# Designing a minibinder against a DsrE family protein

The target is a DsrE family protein from Actinomycetota.

Target sequence: MKILYLGITGASDPTRASIPLHVAANGSVEAGQECAVVLAGDATELVSRETAERVEGVGVPPAKELFQKLLDHQVPVYV

Starting binder sequence: SFDKFDKYVPSIAAALSLFLKDEYGVPDDRLDALFKAKTAEDLMKRFSKVFKEHMGDPKARVRIQFLDEDNPDTLIIPAN

The predicted pose of the binder on its target:
Amino acid sequence: MKILYLGITGASDPTRASIPLHVAANGSVEAGQECAVVLAGDATELVSRETAERVEGVGVPPAKELFQKLLDHQVPVYV
Amino acid sequence: SFDKFDKYVPSIAAALSLFLKDEYGVPDDRLDALFKAKTAEDLMKRFSKVFKEHMGDPKARVRIQFLDEDNPDTLIIPAN
Repeated sequence: MKILYLGITGASDPTRASIPLHVAANGSVEAGQECAVVLAGDATELVSRETAERVEGVGVPPAKELFQKLLDHQVPVYV
Repeated sequence: SFDKFDKYVPSIAAALSLFLKDEYGVPDDRLDALFKAKTAEDLMKRFSKVFKEHMGDPKARVRIQFLDEDNPDTLIIPAN
């Protein structure tokens, strides 16, 4: 089974914005679960390098680190 | 509930079409059906139909997790 994580929250709420990335990168990847990420609505701004570098939620890694881990493990991110 | 996603339907349809095309090789003429959806509920029904017709395998499944809201809804696309 493949899990598709859907995010609609942008940089205005960094913690919520990070959750789909975090669960994919540090949940599914670590569990060997096949997954992908979909970013829609305000979440589409997260793919900008400038925005990703600024986003860090409480109790989650920075978005830049989360995106890098997804890239390193060939997890697709659809926008 | 699906209705909180209604304003994002065009953006979700675009991303789901890329997912189907890149991951499963769904041809563009089948993907056009997703962009006709007016509501999130209609989009999920169209996605399920396109996916099931393309796979031809009732055990093929995609689970959609929506995790970025106060009351996150889980969207599951049953293969059957």

All structures and outcomes here are computed, so each verdict reflects a prediction about the interface rather than an experiment.

## 1. I12W

The binder change I12W is disfavored by the calculation. I12, in helix 2, rests against L6 on a target strand. With tryptophan the model cannot place the binder reliably, which suggests that the large ring does not fit this space. The starting design is retained.

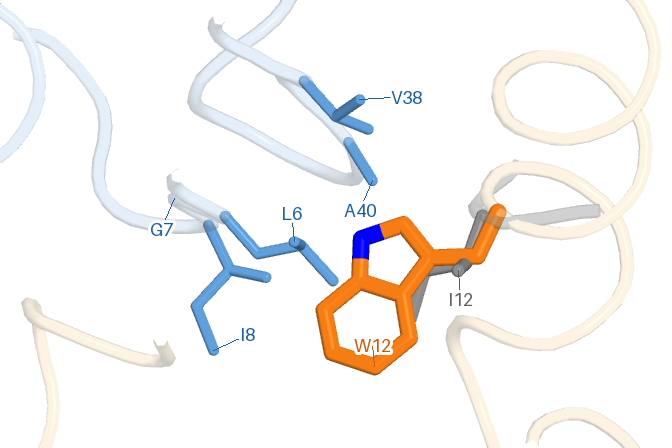
I12W near target L6, V38 and A40, with the old side chain in gray, the new one in orange and target residues in blue. Dashes in these pictures mark polar contacts in a single prediction; the description keeps to bonds found in a majority of the models.

## 2. R61E

R61E is predicted to be roughly harmless, but is not kept. R61 lies in the binder's strand 1 and touches target M1. The charge-reversed variant has an uncertain placement, so it is only weak evidence that this position is tolerant.

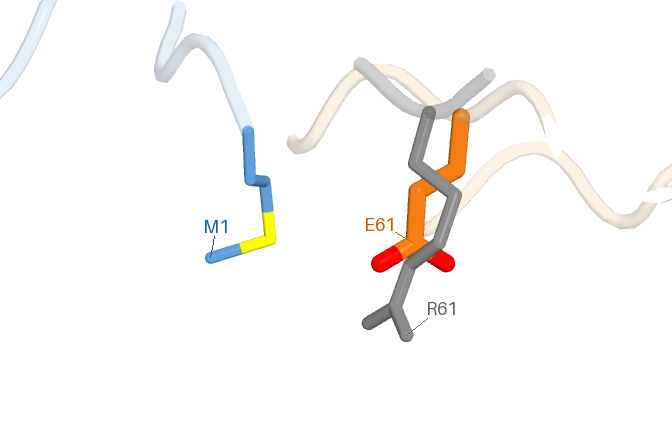
R61E beside target M1.

## 3. L67I

With L67I, computed binding goes up. In the loop after strand 1, leucine contacts target Y5, I19 and V23. Isoleucine touches target L6, I19 and P20 instead, and its backbone hydrogen-bonds to that of L6. Binder V62 and I64 gain contacts with target L4 and L6, respectively, while binder A15 loses target V38.

Beta-branched residues favor extended backbones, so isoleucine may prolong the pairing between binder and target strands while remaining hydrophobic. This becomes the best design so far.

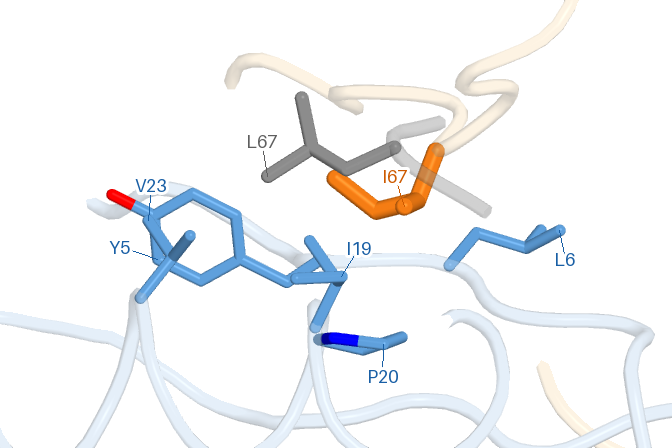
L67I among target Y5, L6, I19, P20 and V23.

## 4. F19W/E23P/R61K

The modelled interface deteriorates sharply under F19W/E23P/R61K, and the variant is discarded. In helix 2, F19 lies against target K2, L4 and Y78, while E23 forms a salt bridge with K2 and a hydrogen bond to Y78. Binder R61 touches target M1 and pairs with the K2 backbone.

No dependable arrangement emerges for the variant. Tryptophan may crowd the site, and proline removes a charge and can distort a helix, but the individual effects cannot be separated.

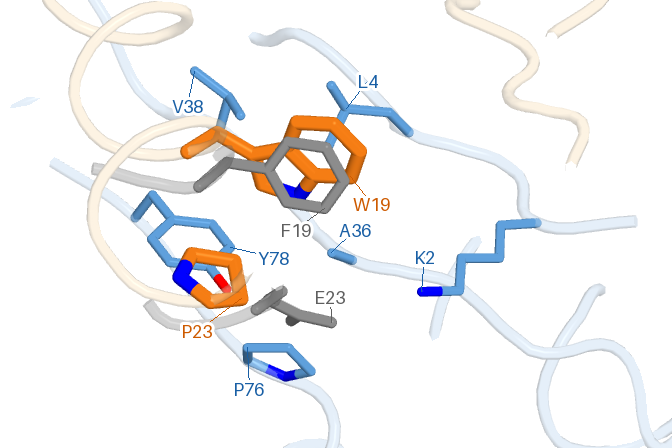
F19W and E23P near target K2, L4 and Y78.

## 5. L18K

L18K is strongly favored by the calculation. Leucine in helix 2 only grazes target Y78 and V79, whereas lysine lies along Y78 and hydrogen-bonds to the backbone of V79. Lysine probably suits this spot because its hydrocarbon stem can cover the ring while its amino group reaches a backbone oxygen. K18 joins I67 in the best design so far.

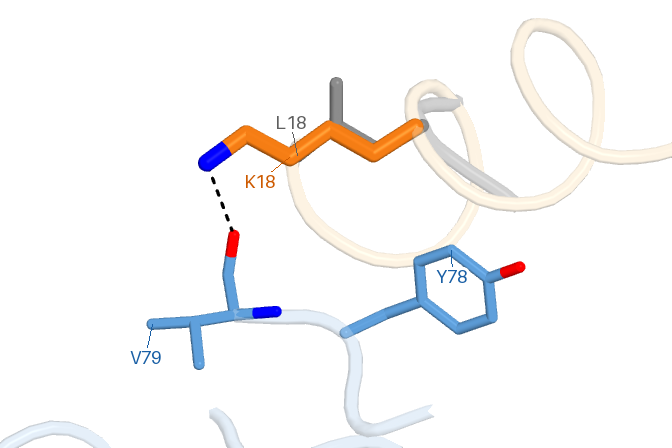
L18K beside target Y78 and V79.

## 6. D68E

Computed binding goes down with D68E. The binder's loop residue D68 hydrogen-bonds to the backbone of target I8 and T9, and to the T9 side chain. Glutamate gives these up for a backbone hydrogen bond to target R16. The charge is unchanged, so the extra length probably misaligns the carboxylate. Aspartate stays.

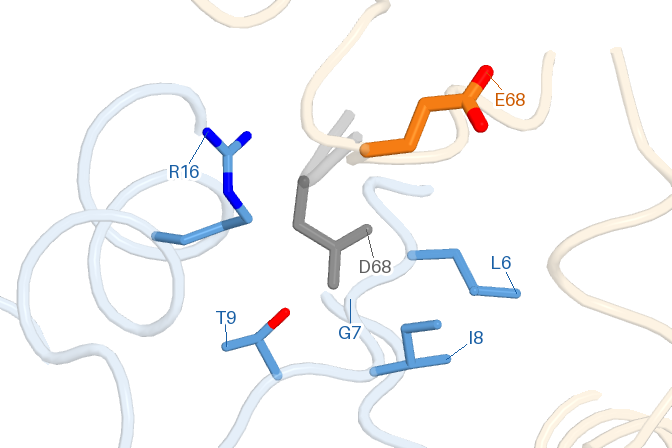
D68E near target I8, T9 and R16.

## 7. D68V

D68V is predicted to be very harmful. Valine's side chain cannot replace the hydrogen bonds to target I8 and T9, and the residue makes no persistent contact with the target. Together with D68E, this suggests a need for a short, polar side chain, and D68 is again retained.

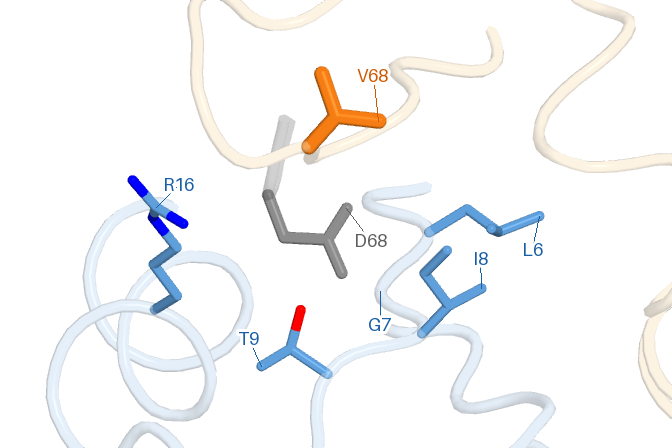
D68V near target I8, T9 and R16.

## 8. F66L

The calculation strongly disfavors F66L, which is dropped. Both phenylalanine and leucine touch target L6 from strand 1, and binder E69 even gains a backbone hydrogen bond to target R16. The contacts do not explain the loss. Possibly the larger ring fills the space better or supports the binder's own fold.

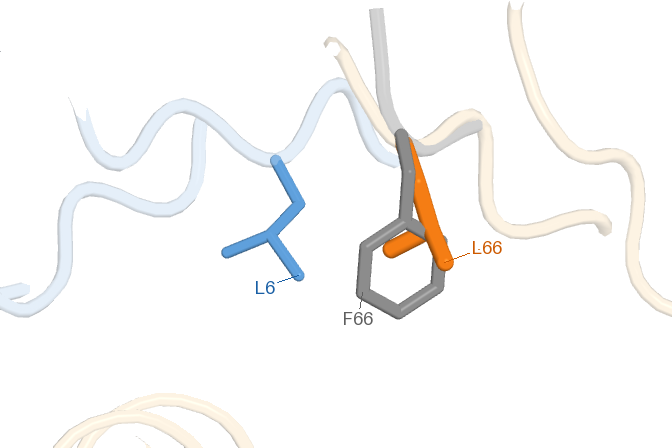
F66L against target L6.

## 9. S11G/E23A/I67T

With S11G/E23A/I67T, computed binding falls steeply. S11, in helix 2, touches target A40 and hydrogen-bonds to the G41 backbone, while glycine merely brushes A40. A23 loses the salt bridge to target K2 and the hydrogen bond to Y78, although binder D22 now bonds to that tyrosine.

T67 keeps the backbone pairing with target L6 and adds a hydrogen bond there, but no longer reaches I19. Binder I12 and I64 also lose target A40 and L6, respectively. With losses so widespread, no single change can be blamed, and none is kept.

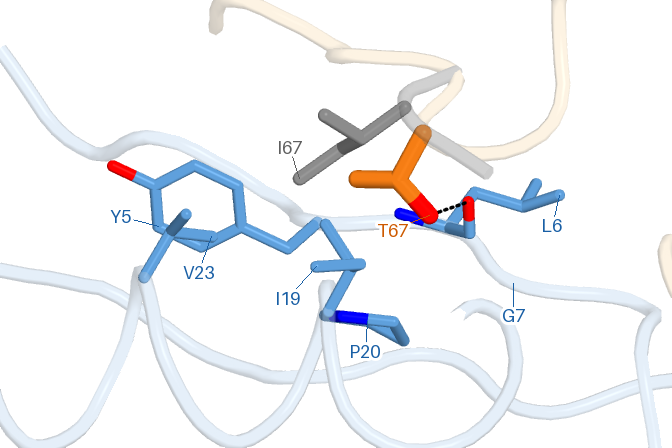
I67T among target Y5, L6, I19 and P20.

## 10. F5L/F19M/E23K

F5L/F19M/E23K makes the modelled interface deteriorate severely and is set aside. It removes the helix 1 ring that touches target I8, the F19 ring that meets target K2, L4 and Y78, and the acidic partner of K2. The model finds no trustworthy placement. Repulsion between binder K23 and target K2 is plausible, but either lost ring could also matter.

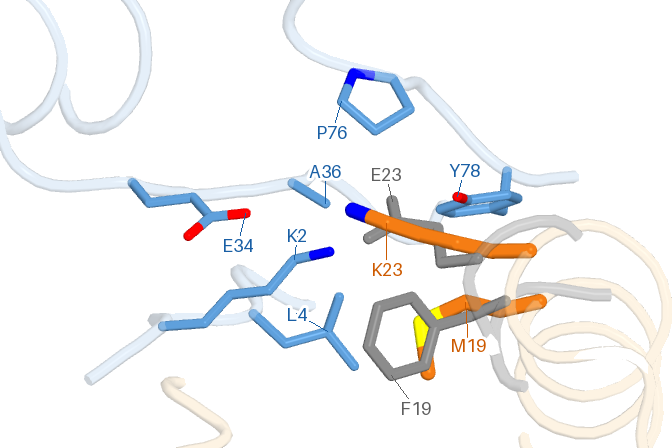
E23K and F19M near target K2, L4 and Y78.

## 11. L16M/F47L/V62A

The variant L16M/F47L/V62A is heavily disfavored by the calculation. Beforehand, L16 in helix 2 contacts target V38, V62 in strand 1 contacts target L4, and F47 in helix 4 skims L4. Afterwards the binder's position is uncertain. Altering these hydrophobic residues together may disturb the binder's core as well as its interface, and all three changes are dropped.

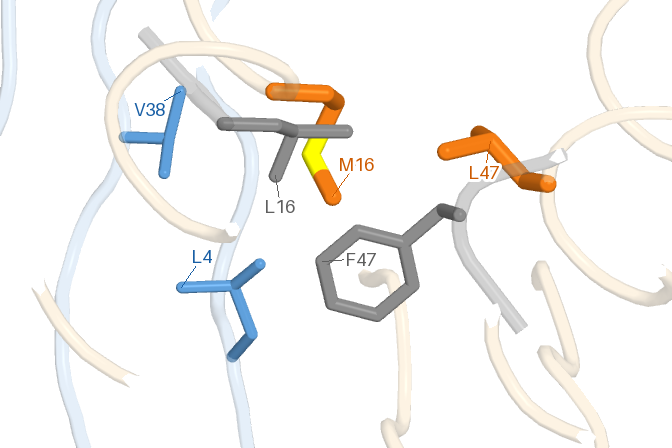
L16M and F47L near target L4 and V38.

## 12. E23S

On its own, E23S is predicted to be harmful. Serine still hydrogen-bonds to target Y78, but loses the salt bridge with K2 and the close fit against the tyrosine. Binder I12 also loses target A40. A hydrogen bond alone seems insufficient here, so the longer, charged glutamate remains.

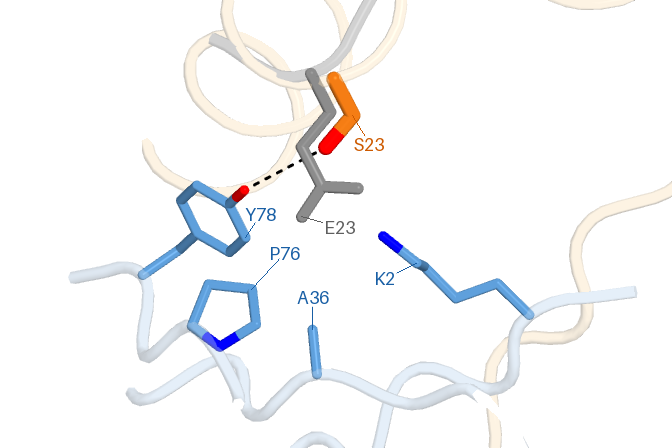
E23S near target K2 and Y78.

## 13. F19M/D22L/Q65Y

Computed binding declines for F19M/D22L/Q65Y. M19 holds target L4 and Y78 but loses K2, and L22 in helix 2 touches Y78 as aspartate does. In strand 1, Y65 preserves glutamine's backbone pairing with target L4 and L6 and its contact with Y5, and adds I3. Binder E69 gains hydrogen bonds to target T9 and R16.

Extra contacts evidently do not guarantee a better prediction. Losing the F19 ring may be the cost, though this variant does not isolate it. The best design so far is unchanged.

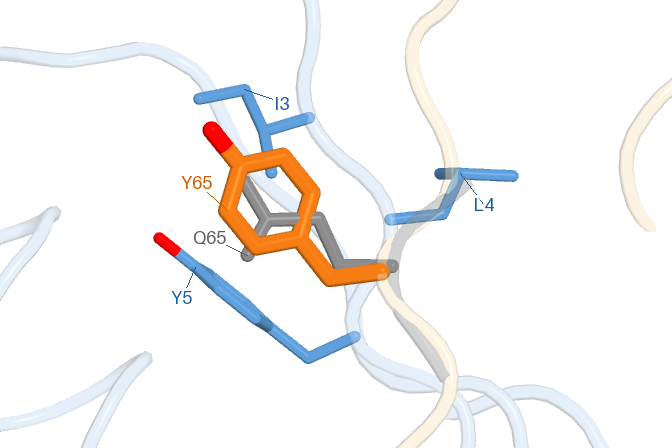
Q65Y beside target I3, L4 and Y5.

## 14. E69G

E69G leaves computed binding about the same. The loop glutamate makes only glancing contact with target R16, and glycine is similarly marginal near R16 and I19. Binder D68 gains a salt bridge to R16, with no evident net benefit. The E69 side chain appears dispensable, but the change is not adopted from this variant.

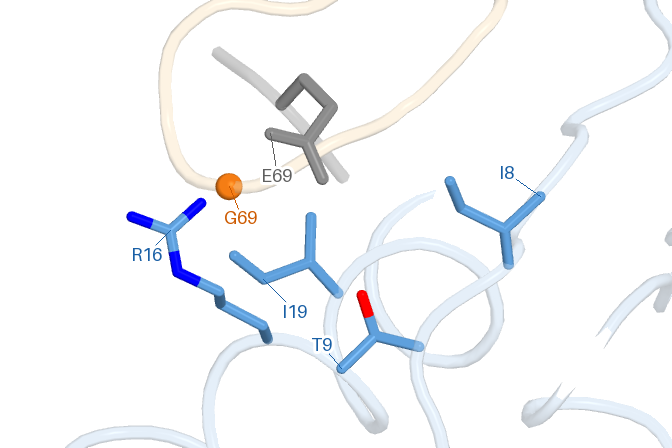
E69G near target R16 and I19.

## 15. Y8H/Q65I/E69G

The modelled interface improves with Y8H/Q65I/E69G. H8, in the loop before helix 2, touches target I8 and G41 as tyrosine does. I65 keeps the backbone pairing with target L4 and L6 and contacts I3 as well as Y5. G69 stays at the margin.

Since E69G alone is neutral, the gain probably involves H8, I65 or the combination. Y65 also reaches I3 in a disfavored variant, so any advantage of isoleucine may lie in its shape and strand preference. All three changes enter the best design so far.

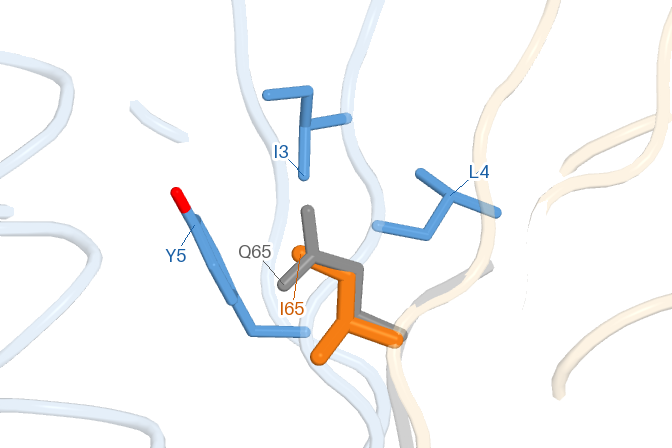
Q65I beside target I3, L4 and Y5.

## 16. D22G

D22G is disfavored by the calculation and is not kept. Aspartate rests against target Y78, which glycine scarcely reaches. Binder K18 gains contact with target V79, but binder F5 loses a contact with target L6. Reduced cover of the tyrosine and a more flexible helix 2 could both contribute.

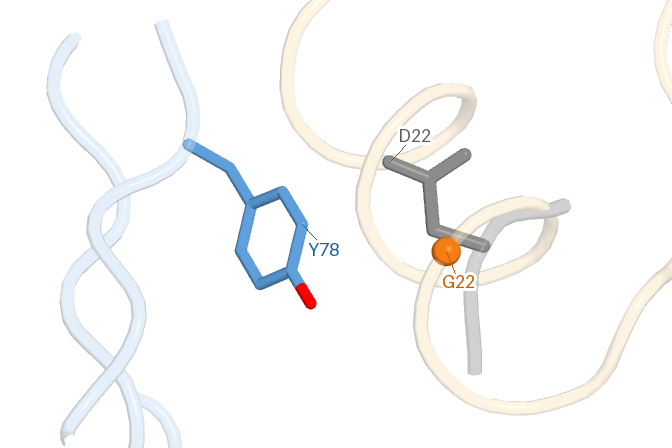
D22G beside target Y78.

## 17. A14S

The calculation is essentially indifferent to A14S. Alanine in helix 2 has no lasting target contact, and serine only brushes target V79. The position seems peripheral, and alanine stays.

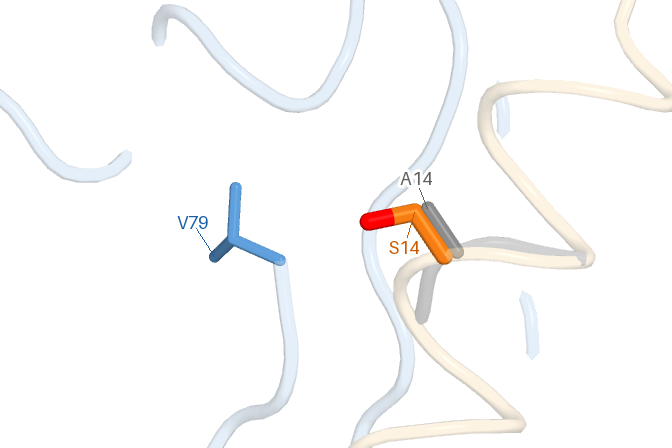
A14S near target V79.

## What this target wants from a binder

The best design overall comes from variant 15 and carries Y8H/L18K/Q65I/L67I/E69G. Its computed binding is far better than that of the start, and its interface is modelled with confidence.

Final binder sequence: SFDKFDKHVPSIAAALSKFLKDEYGVPDDRLDALFKAKTAEDLMKRFSKVFKEHMGDPKARVRIIFIDGDNPDTLIIPAN

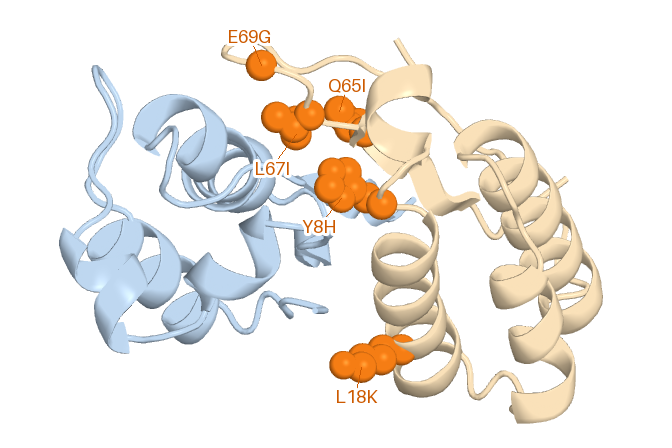
The final complex, with the target in pale blue, the binder in pale orange and side chains that differ from the start as orange spheres.

The predictions favor a binder strand that pairs with the target backbone at K2, L4 and L6, running from binder R61 to I67. Hydrophobic side chains line it: V62, I64 and F66 cover target L4 and L6, I65 meets target I3 and Y5, and the beta-branched I67 reaches target I19 and P20. Aspartate is preferred to glutamate or valine at binder position 68, although its earlier hydrogen bonds are not evident in the final model.

Helix 2 supplies the other main surface. Binder I12, L16 and F19 provide hydrophobic contact across target L4, L6, V38 and A40, with binder F5 and H8 covering target I8 nearby. Polar groups finish the edges: binder S11 bonds to the target G41 backbone, a lysine at 18 to the V79 backbone, and a glutamate at 23 to K2 and Y78.

The calculations argue against tryptophan at binder position 12, leucine at 66, glycine at 22 and giving up the glutamate at 23. Replacing F19 also looks risky, though it is tested only alongside other changes. Positions 14 and 69 appear to leave room for variation.